# Fitting a nanobody to a DUF1330 protein

The starting design is a nanobody that reaches its target, a DUF1330 domain-containing protein from Xanthomonadaceae, with all three CDR loops. All structures and binding effects here are computed, and none has been tested experimentally.

Target sequence: MSAYLIGNVEIHDEHTIDEYRRRALPLVEKFGGKAIVIDATPVYFEGNWIPRNMILLEFPSLSAIRSLLSSPEYAPLAAMRQSSAHTDLVAFGAD

Starting nanobody: QVQLQESGGGLVQAGGSLRLSCAASEHTSKIVALGWFRQAPGKEREFVAAISAYGDNTYYADSVKGRFTISRDNAKRTQYLQMSSLKPEDTAVYYCAAARLWLRLSLAGSWDYWGQGTQVTVSS

Here is the predicted structure of the unmutated complex.
Amino acid sequence: MSAYLIGNVEIHDEHTIDEYRRRALPLVEKFGGKAIVIDATPVYFEGNWIPRNMILLEFPSLSAIRSLLSSPEYAPLAAMRQSSAHTDLVAFGAD
Amino acid sequence: QVQLQESGGGLVQAGGSLRLSCAASEHTSKIVALGWFRQAPGKEREFVAAISAYGDNTYYADSVKGRFTISRDNAKRTQYLQMSSLKPEDTAVYYCAAARLWLRLSLAGSWDYWGQGTQVTVSS
Repeated sequence: MSAYLIGNVEIHDEHTIDEYRRRALPLVEKFGGKAIVIDATPVYFEGNWIPRNMILLEFPSLSAIRSLLSSPEYAPLAAMRQSSAHTDLVAFGAD
Repeated sequence: QVQLQESGGGLVQAGGSLRLSCAASEHTSKIVALGWFRQAPGKEREFVAAISAYGDNTYYADSVKGRFTISRDNAKRTQYLQMSSLKPEDTAVYYCAAARLWLRLSLAGSWDYWGQGTQVTVSS
């Protein structure tokens, strides 16, 4: 059973986001996650939501996602991401 | 565009070992998977191995599991395929590849960037 973290990232500082990815992706794997895609340009079919740059990460559980996002190692990376982009993050899947 | 170049192919005796290298022209944060395929004469290109572009998770075709090891060195922008206990059936052109999407990695069509190939010939 798996859980998925989905993000919309509206980047205003490309250099900082590249550095964020370089540091964050190894940490994602340390928490059991896997990047399915990290820079997807969406195709729009219907609705009012207009995401820009999408990510999809797979984890073994929602608990693993929570552990990553609340970890001390991730906190400075979250700050780096938030200073360089607007982000919307949601998840679904098994606990 | 990322350009990939293999090296290290050649002729080797059955039971022998060979290490293939694949250098990338540049690093891109968009790549999630690195891998190798091979193509023997008269056959379709087949999956050999894959590794996470940012971690240590590895995957192998059943035919090479236990004999081949994929690795990478991101500082050198290089991936490696260590081949051991080689058999004549391993004779093929070997291609390195990289993918932006971690889906159906055993399928050649899932990979975005390819090297030109390096010949490996395993003699009896």

Numbering is sequential along each chain and follows no antibody scheme.

In CDR1, binder S29 hydrogen-bonds to target D18 and rests against R21, both helical residues. Binder K30 forms a salt bridge with target loop residue D39, and binder V32 lies against target A35 and I38. In CDR2, binder S52, D56 and N57 hydrogen-bond to the target's helical E29, while binder Y54 touches target L25, E29 and A35. In CDR3, binder L101 and W102 cover the target strand from K34 to V37, with W102 pairing backbone to backbone with I36.

Each round makes replacements in the running best, initially this design.

## Round 1

Q: What follows from G55S in CDR2 and W111Y in CDR3?

A: The predicted effect is strongly negative. Binder G55 only grazes target E29 and W111 has no steady contact, yet the variant cannot be placed reliably. Glycine permits backbone angles that serine disfavors, so the shape of CDR2 may suffer. Neither replacement is kept.

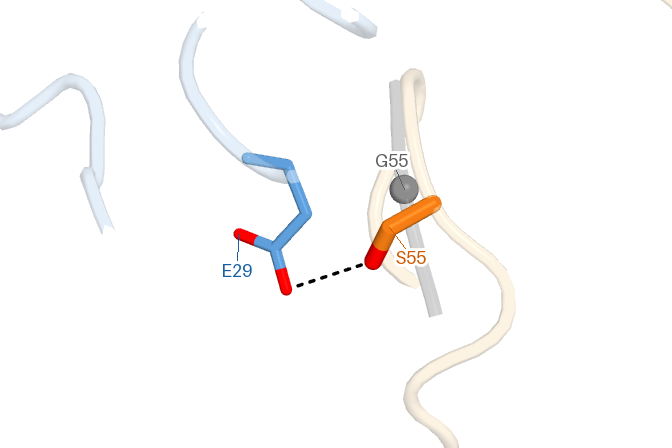
G55S near target E29, with the old side chain gray, the new one orange and target residues blue. Throughout, dashed lines are the polar contacts of just the one model drawn; the text counts only contacts that most of the models share.

## Round 2

Q: How does the design fare with K30R, G55A and L101K?

A: It scores far below the running best, with no dependable binding position. Arginine retains the charge that binder K30 offers target D39. However, alanine restricts the backbone at 55, and lysine brings charge to where binder L101 meets the nonpolar target I36 and V37. Any of the three could contribute.

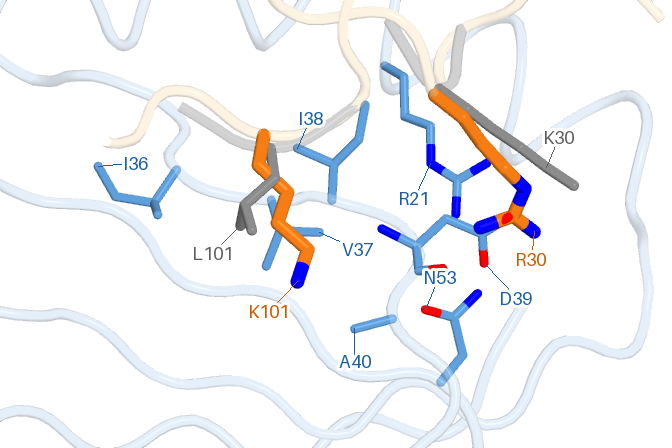
L101K and K30R overlaid on the earlier pose, near target R21 and I36 to D39.

## Round 3

Q: What happens with K30T in CDR1 and R100H in CDR3?

A: Predicted affinity decreases sharply, and the binder's placement becomes uncertain. Binder K30 pairs with target D39, while R100 sits at the fringe of target I36, V37 and D39. Threonine is neutral and histidine mostly so, which may leave that aspartate without a positive partner.

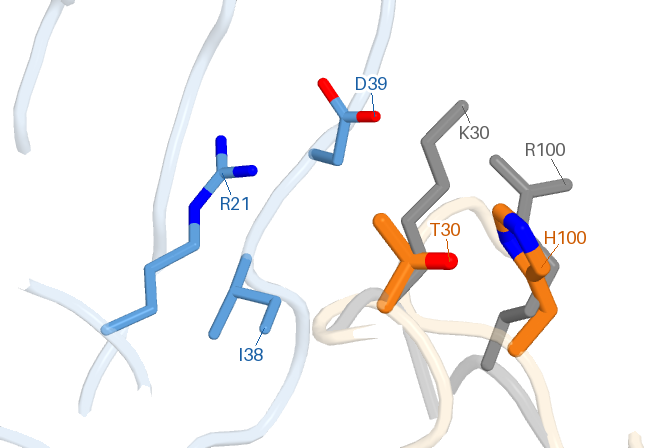
K30T and R100H overlaid on the earlier pose, near target R21, I38 and D39.

## Round 4

Q: What comes of K30T with D56Q and N57F in CDR2?

A: The variant comes out ahead in the prediction, and all three replacements are carried forward. Binder T30 gives up the salt bridge but lies against target I38 and D39, so K30T alone seems unlikely to explain round 3. Binder Q56 keeps the backbone hydrogen bond to target E29, adds packing there and removes a negative charge beside it.

Binder F57 trades asparagine's E29 contacts for target G32, G33 and K34, where glycines leave a flat surface suited to a ring. Binder Y54 shifts from target A35 toward P26, and binder A53 gains a backbone hydrogen bond to E29. The credit cannot be divided among the replacements.

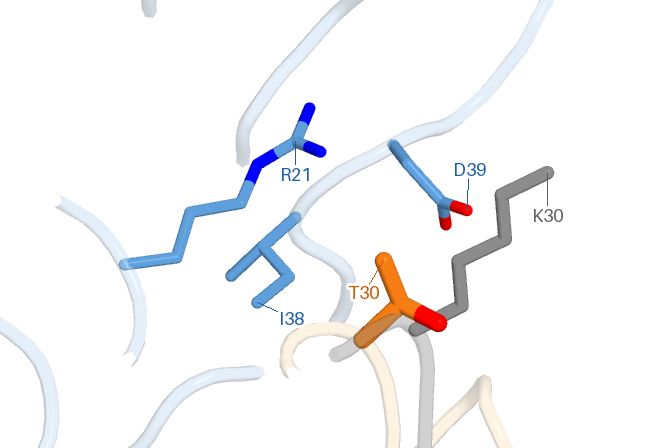
K30T beside target R21, I38 and D39.

## Round 5

Q: Where do T30R, Q56D and W102F leave the design?

A: They leave it far behind in the prediction, with no settled arrangement on the target. Arginine is much longer than the threonine that fits against target I38 and D39, and aspartate returns negative charge near target E29. Phenylalanine shrinks the ring covering target K34 and I36. Which matters most is unresolved.

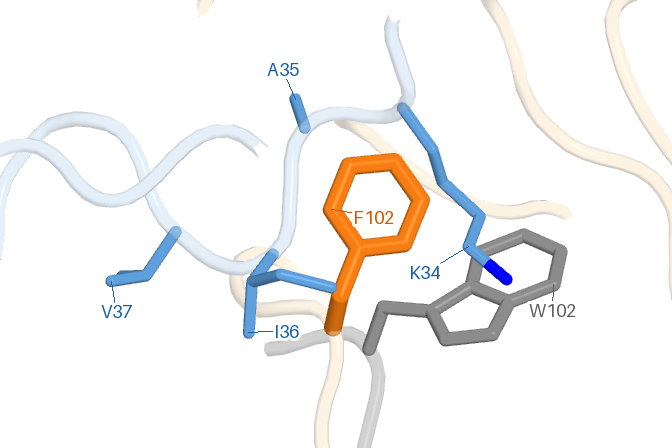
W102F overlaid on the earlier pose, with target K34 to V37.

## Round 6

Q: How does CDR1 respond to S29G and V32F?

A: The modelled interface deteriorates severely, and no trustworthy complex emerges. Glycine lacks the hydroxyl that binder S29 can offer target D18. Phenylalanine may also be too bulky for the space binder V32 fills against target A35 and I38.

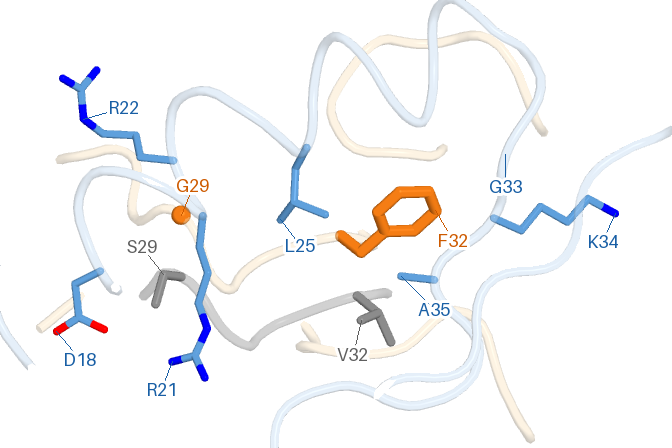
V32F and S29G with target residues including D18, R21, L25 and A35.

## Round 7

Q: What is the effect of A53F in CDR2 with R100T in CDR3?

A: The predicted effect is large and negative. Binder F53 reaches target L25 but loses alanine's backbone hydrogen bond to E29. In the running best, binder R100 now forms a salt bridge with target D39, whereas T100 only brushes target I36 and V37. Losing that charge pair plausibly outweighs the new packing and a new hydrogen bond from binder Y54 to the target R22 backbone.

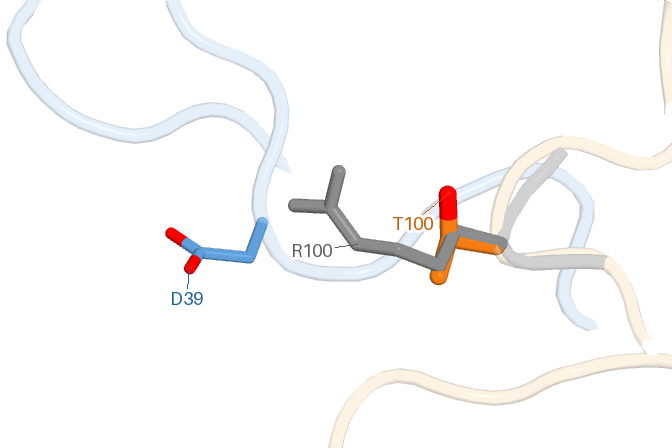
R100T beside target D39.

## Round 8

Q: How do A53P in CDR2 and L107S in CDR3 compare with the running best?

A: The pair scores above it, and both are kept. Binder P53 exchanges the backbone hydrogen bond to target E29 for packing against L25, and its compact ring may also stiffen CDR2. Binder position 107 has no steady target contact before or after, so contacts cannot explain any contribution from serine. The gain comes despite binder S29, T30 and F57 losing some packing.

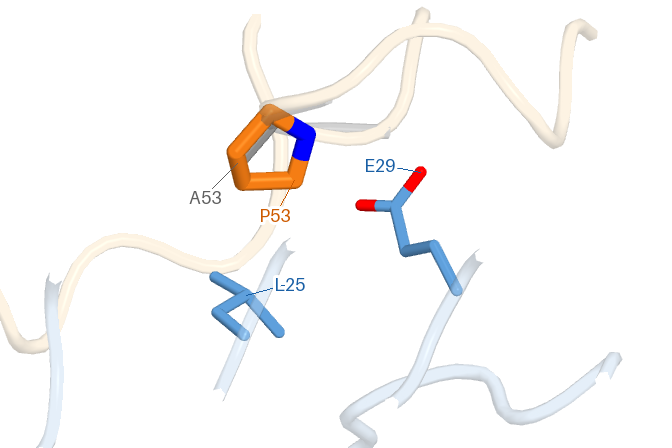
A53P beside target L25 and E29.

## Round 9

Q: What do S29R, I31Y and Q56I do together?

A: Predicted affinity decreases greatly, and the model finds no convincing way to seat the binder. Arginine at 29 could pair with target D18, but it is long and might be repelled by target R21. Tyrosine enlarges a residue that only skims target L25, and isoleucine puts a branched, nonpolar group beside target E29.

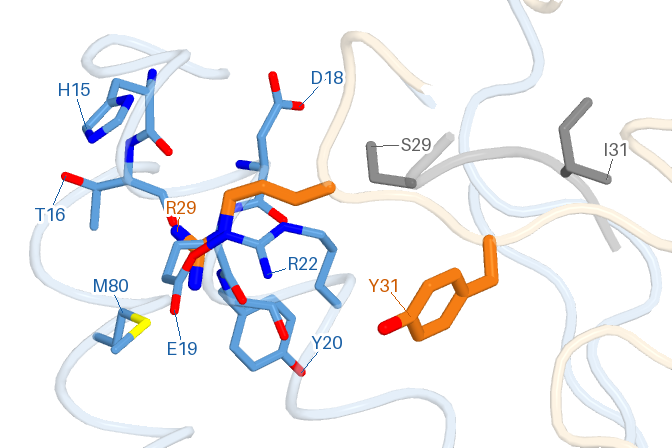
S29R and I31Y overlaid on the earlier pose, near target D18, E19, Y20 and R22.

## Round 10

Q: What happens when CDR2 takes S52Y and Y54W?

A: The variant falls far behind in the prediction, and its binding geometry is unclear. Binder S52 hydrogen-bonds to target E29 from close range, where tyrosine may not fit. Binder Y54 lies across target L25, P26 and E29 and hydrogen-bonds to the R22 backbone. Tryptophan is wider and lacks tyrosine's hydroxyl.

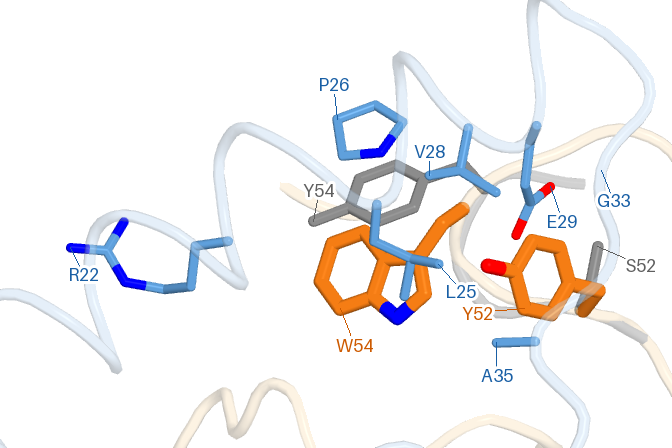
Y54W and S52Y overlaid on the earlier pose, near target R22, L25, P26 and E29.

## Round 11

Q: How does the design respond to S52L and L101G?

A: It scores far below the running best and cannot be positioned with confidence. Leucine's side chain cannot reproduce the hydrogen bond from binder S52 to target E29. Glycine removes the side chain that meets target I36 and V37 and may loosen CDR3. Either replacement could be responsible.

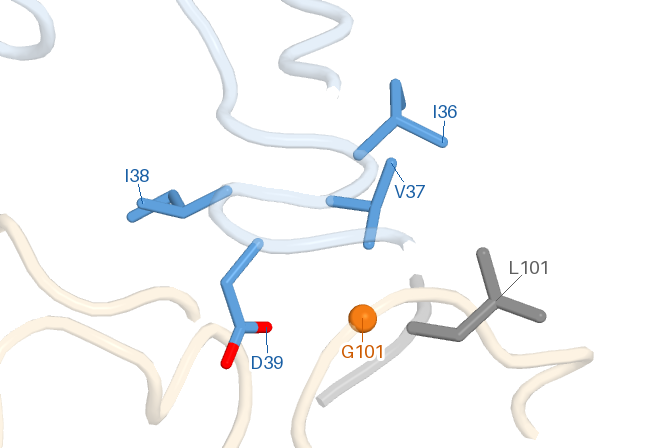
L101G overlaid on the earlier pose, with target I36 to D39.

## Round 12

Q: What results from S52T and F57L in CDR2?

A: The modelled interface deteriorates. Binder T52 preserves the hydrogen bond to target E29 and adds packing. Binder L57 still touches target K34 but no longer covers G33, and binder T30 loses a contact it now has with target R21. The missing flat ring is a likely cause, though threonine's extra methyl group may also count.

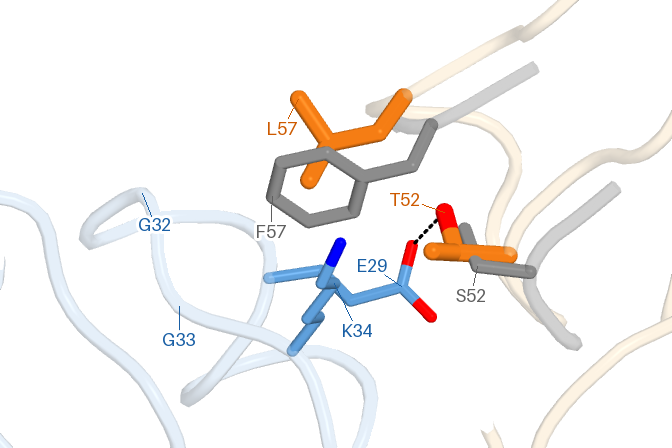
F57L and S52T with target E29, G32, G33 and K34.

## Round 13

Q: What follows from F57S with W102F?

A: Predicted affinity decreases steeply. Binder S57 hardly reaches target K34, where phenylalanine covers both G33 and K34. Binder F102 retains tryptophan's packing on target K34 and I36 and its backbone pairing, and binder L103 gains contact with I36. The contacts therefore point more toward position 57, although the smaller ring at 102 may also cost something.

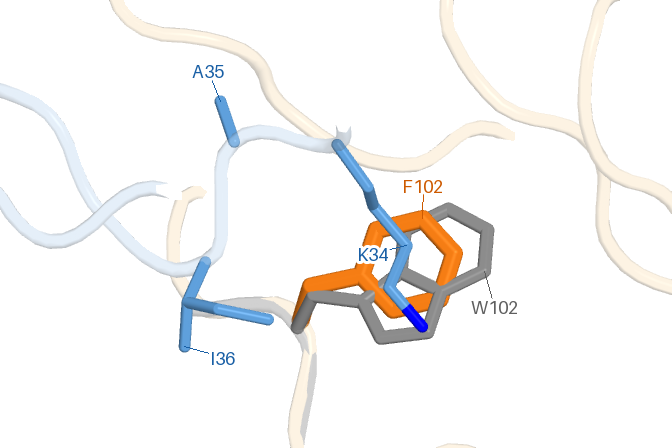
W102F beside target K34, A35 and I36.

## Round 14

Q: How do T30H in CDR1 and P53Y in CDR2 fare?

A: Their predicted effect is strongly negative. Binder H30 gains a hydrogen bond to target D39 but gives up threonine's contact with R21, and binder S29 loses its bond to target D18. Binder Y53 leaves target L25 and only grazes E29. One new hydrogen bond apparently cannot offset a poorer fit along the helix.

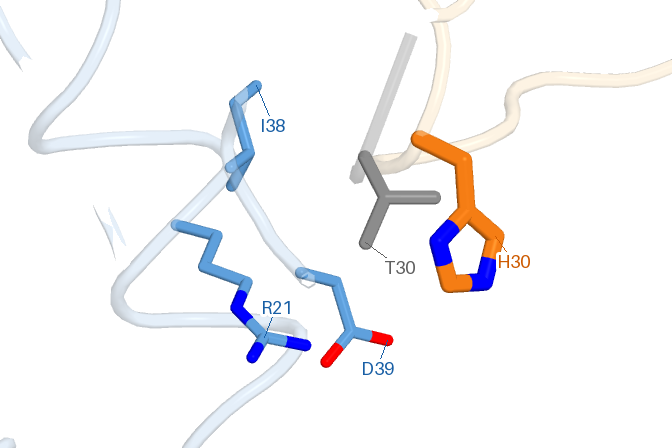
T30H beside target R21, I38 and D39.

## Round 15

Q: What happens with P53A, Q56D and F57N, which restore the starting CDR2?

A: The design comes out far behind in the prediction. Binder A53 makes no steady contact, D56 keeps its backbone bond to target E29 but loses the packing, and N57 abandons target G33 and K34. Binder T30, V32 and Y54 also lose contacts. This supports the value of the three CDR2 residues as a group.

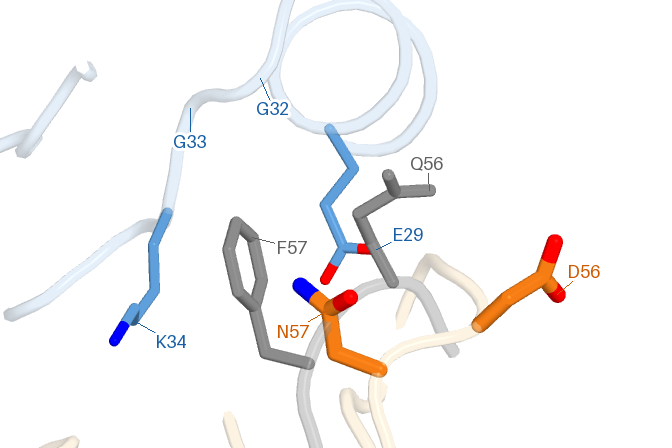
F57N and Q56D with target E29, G32, G33 and K34.

## Round 16

Q: What comes of Q56R in CDR2 and L101A in CDR3?

A: The modelled interface improves, and both replacements are carried forward. Binder R56 keeps glutamine's contacts with target E29 and adds hydrogen bonds to the backbone of target E29 and K30. Arginine's long, positive side chain is well suited to such carbonyl oxygens.

Binder A101 gives up leucine's packing on target I36 and V37. Meanwhile, binder L103 settles against I36, and binder R100 adds a hydrogen bond to the target D39 backbone. The smaller residue may let CDR3 reseat, but its share of the gain is unknown.

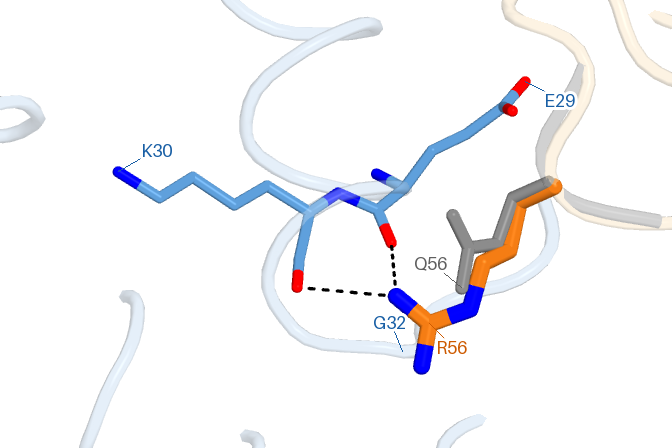
Q56R beside target E29, K30 and G32.

## Round 17

Q: What is the effect of G55A with R100S?

A: Predicted affinity decreases sharply, and no reliable complex forms in the model. Binder G55 now hydrogen-bonds through its backbone to target E29, in a geometry that alanine might strain. Serine is too short and lacks the charge to reproduce binder R100's salt bridge and hydrogen bond to target D39.

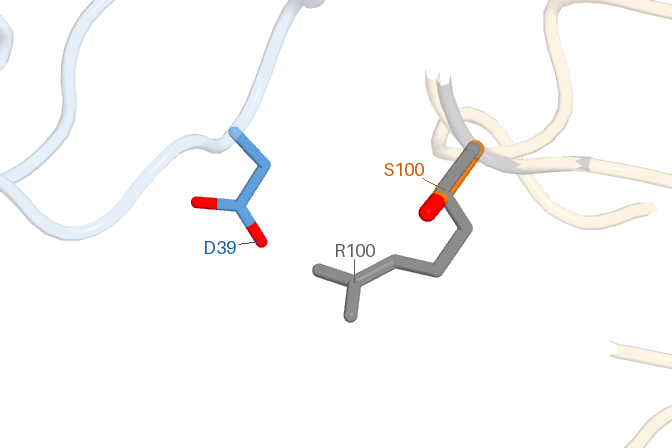
R100S overlaid on the earlier pose, beside target D39.

## Round 18

Q: How does the design fare with R56D, F57S and A101D?

A: It scores far below the running best, with its position on the target in doubt. Aspartate at 56 cannot donate arginine's side-chain hydrogen bonds and may repel target E29. Serine removes the ring over target G33 and K34, while aspartate at 101 puts charge beside the nonpolar target I36.

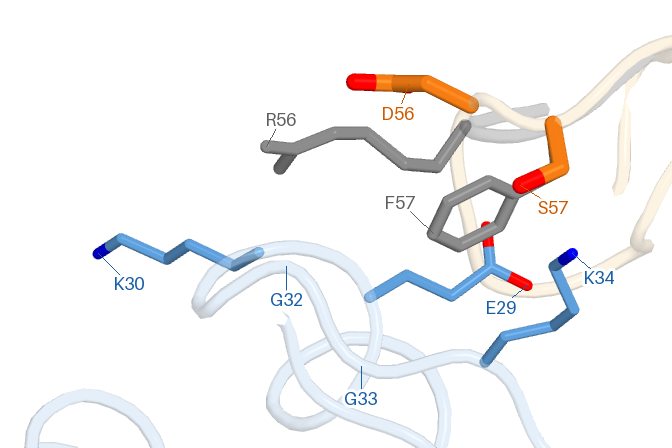
R56D and F57S overlaid on the earlier pose, with target E29, K30 and G32 to K34.

## Round 19

Q: What do S29T, G55D and R100H bring?

A: The modelled interface deteriorates greatly, leaving no credible placement. Threonine retains a hydroxyl for target D18 but adds a branch near R21. Aspartate both restricts the backbone at 55 and brings negative charge toward target E29. Histidine is a short, mostly neutral substitute for the arginine paired with target D39.

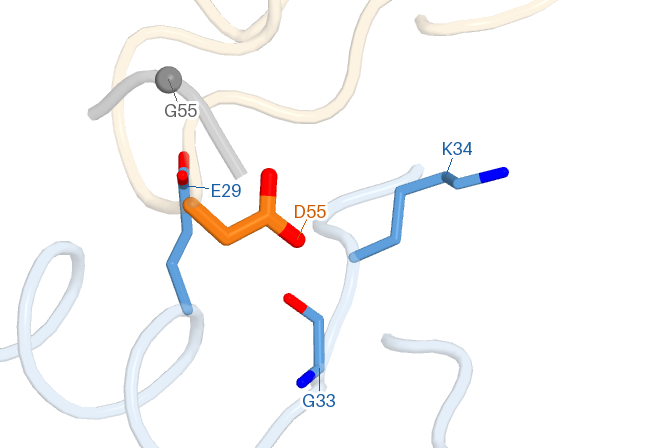
G55D overlaid on the earlier pose, with target E29, G33 and K34.

## The best design

The round 16 design is the best overall and scores far above the start in the prediction, with a confidently modelled interface. It carries K30T, A53P, D56R, N57F, L101A and L107S.

Final nanobody: QVQLQESGGGLVQAGGSLRLSCAASEHTSTIVALGWFRQAPGKEREFVAAISPYGRFTYYADSVKGRFTISRDNAKRTQYLQMSSLKPEDTAVYYCAAARAWLRLSSAGSWDYWGQGTQVTVSS

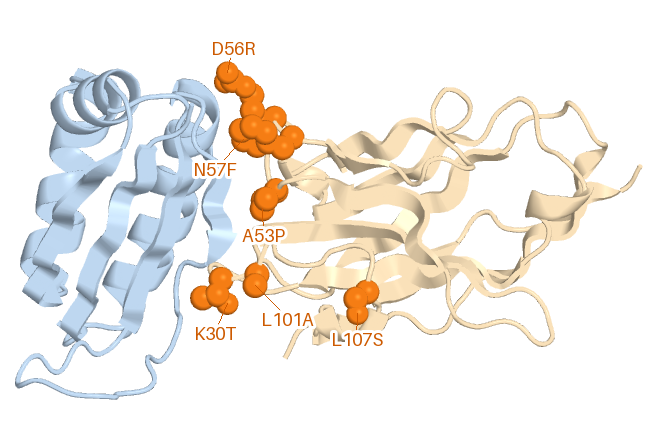
The whole final complex, with the target pale blue, the binder pale orange and side chains that differ from the start as orange spheres.

## What this target wants

Because replacements always come in groups, each preference is an inference. Around target E29, the predictions favor a close-fitting CDR2, with a small hydroxyl side chain at binder 52, glycine at 55 and a long hydrogen-bond donor such as arginine at 56. They also favor proline at binder 53 against target L25, tyrosine at 54 along the helix, and a flat aromatic ring at 57 over target G33 and K34.

At target D39, the predictions favor arginine from binder 100, with threonine at 30 alongside. Binder S29 serves target D18 and R21, and the compact V32 fits against target A35 and I38. Along the strand, binder W102 supplies packing and backbone pairing, helped by L103, while alanine can serve at 101.

The predictions disfavor acidic side chains near target E29, bulky residues at binder 32, 52 or 53, and charge or glycine at 101. Every variant that replaces binder G55 or R100, or gives up F57, comes out behind.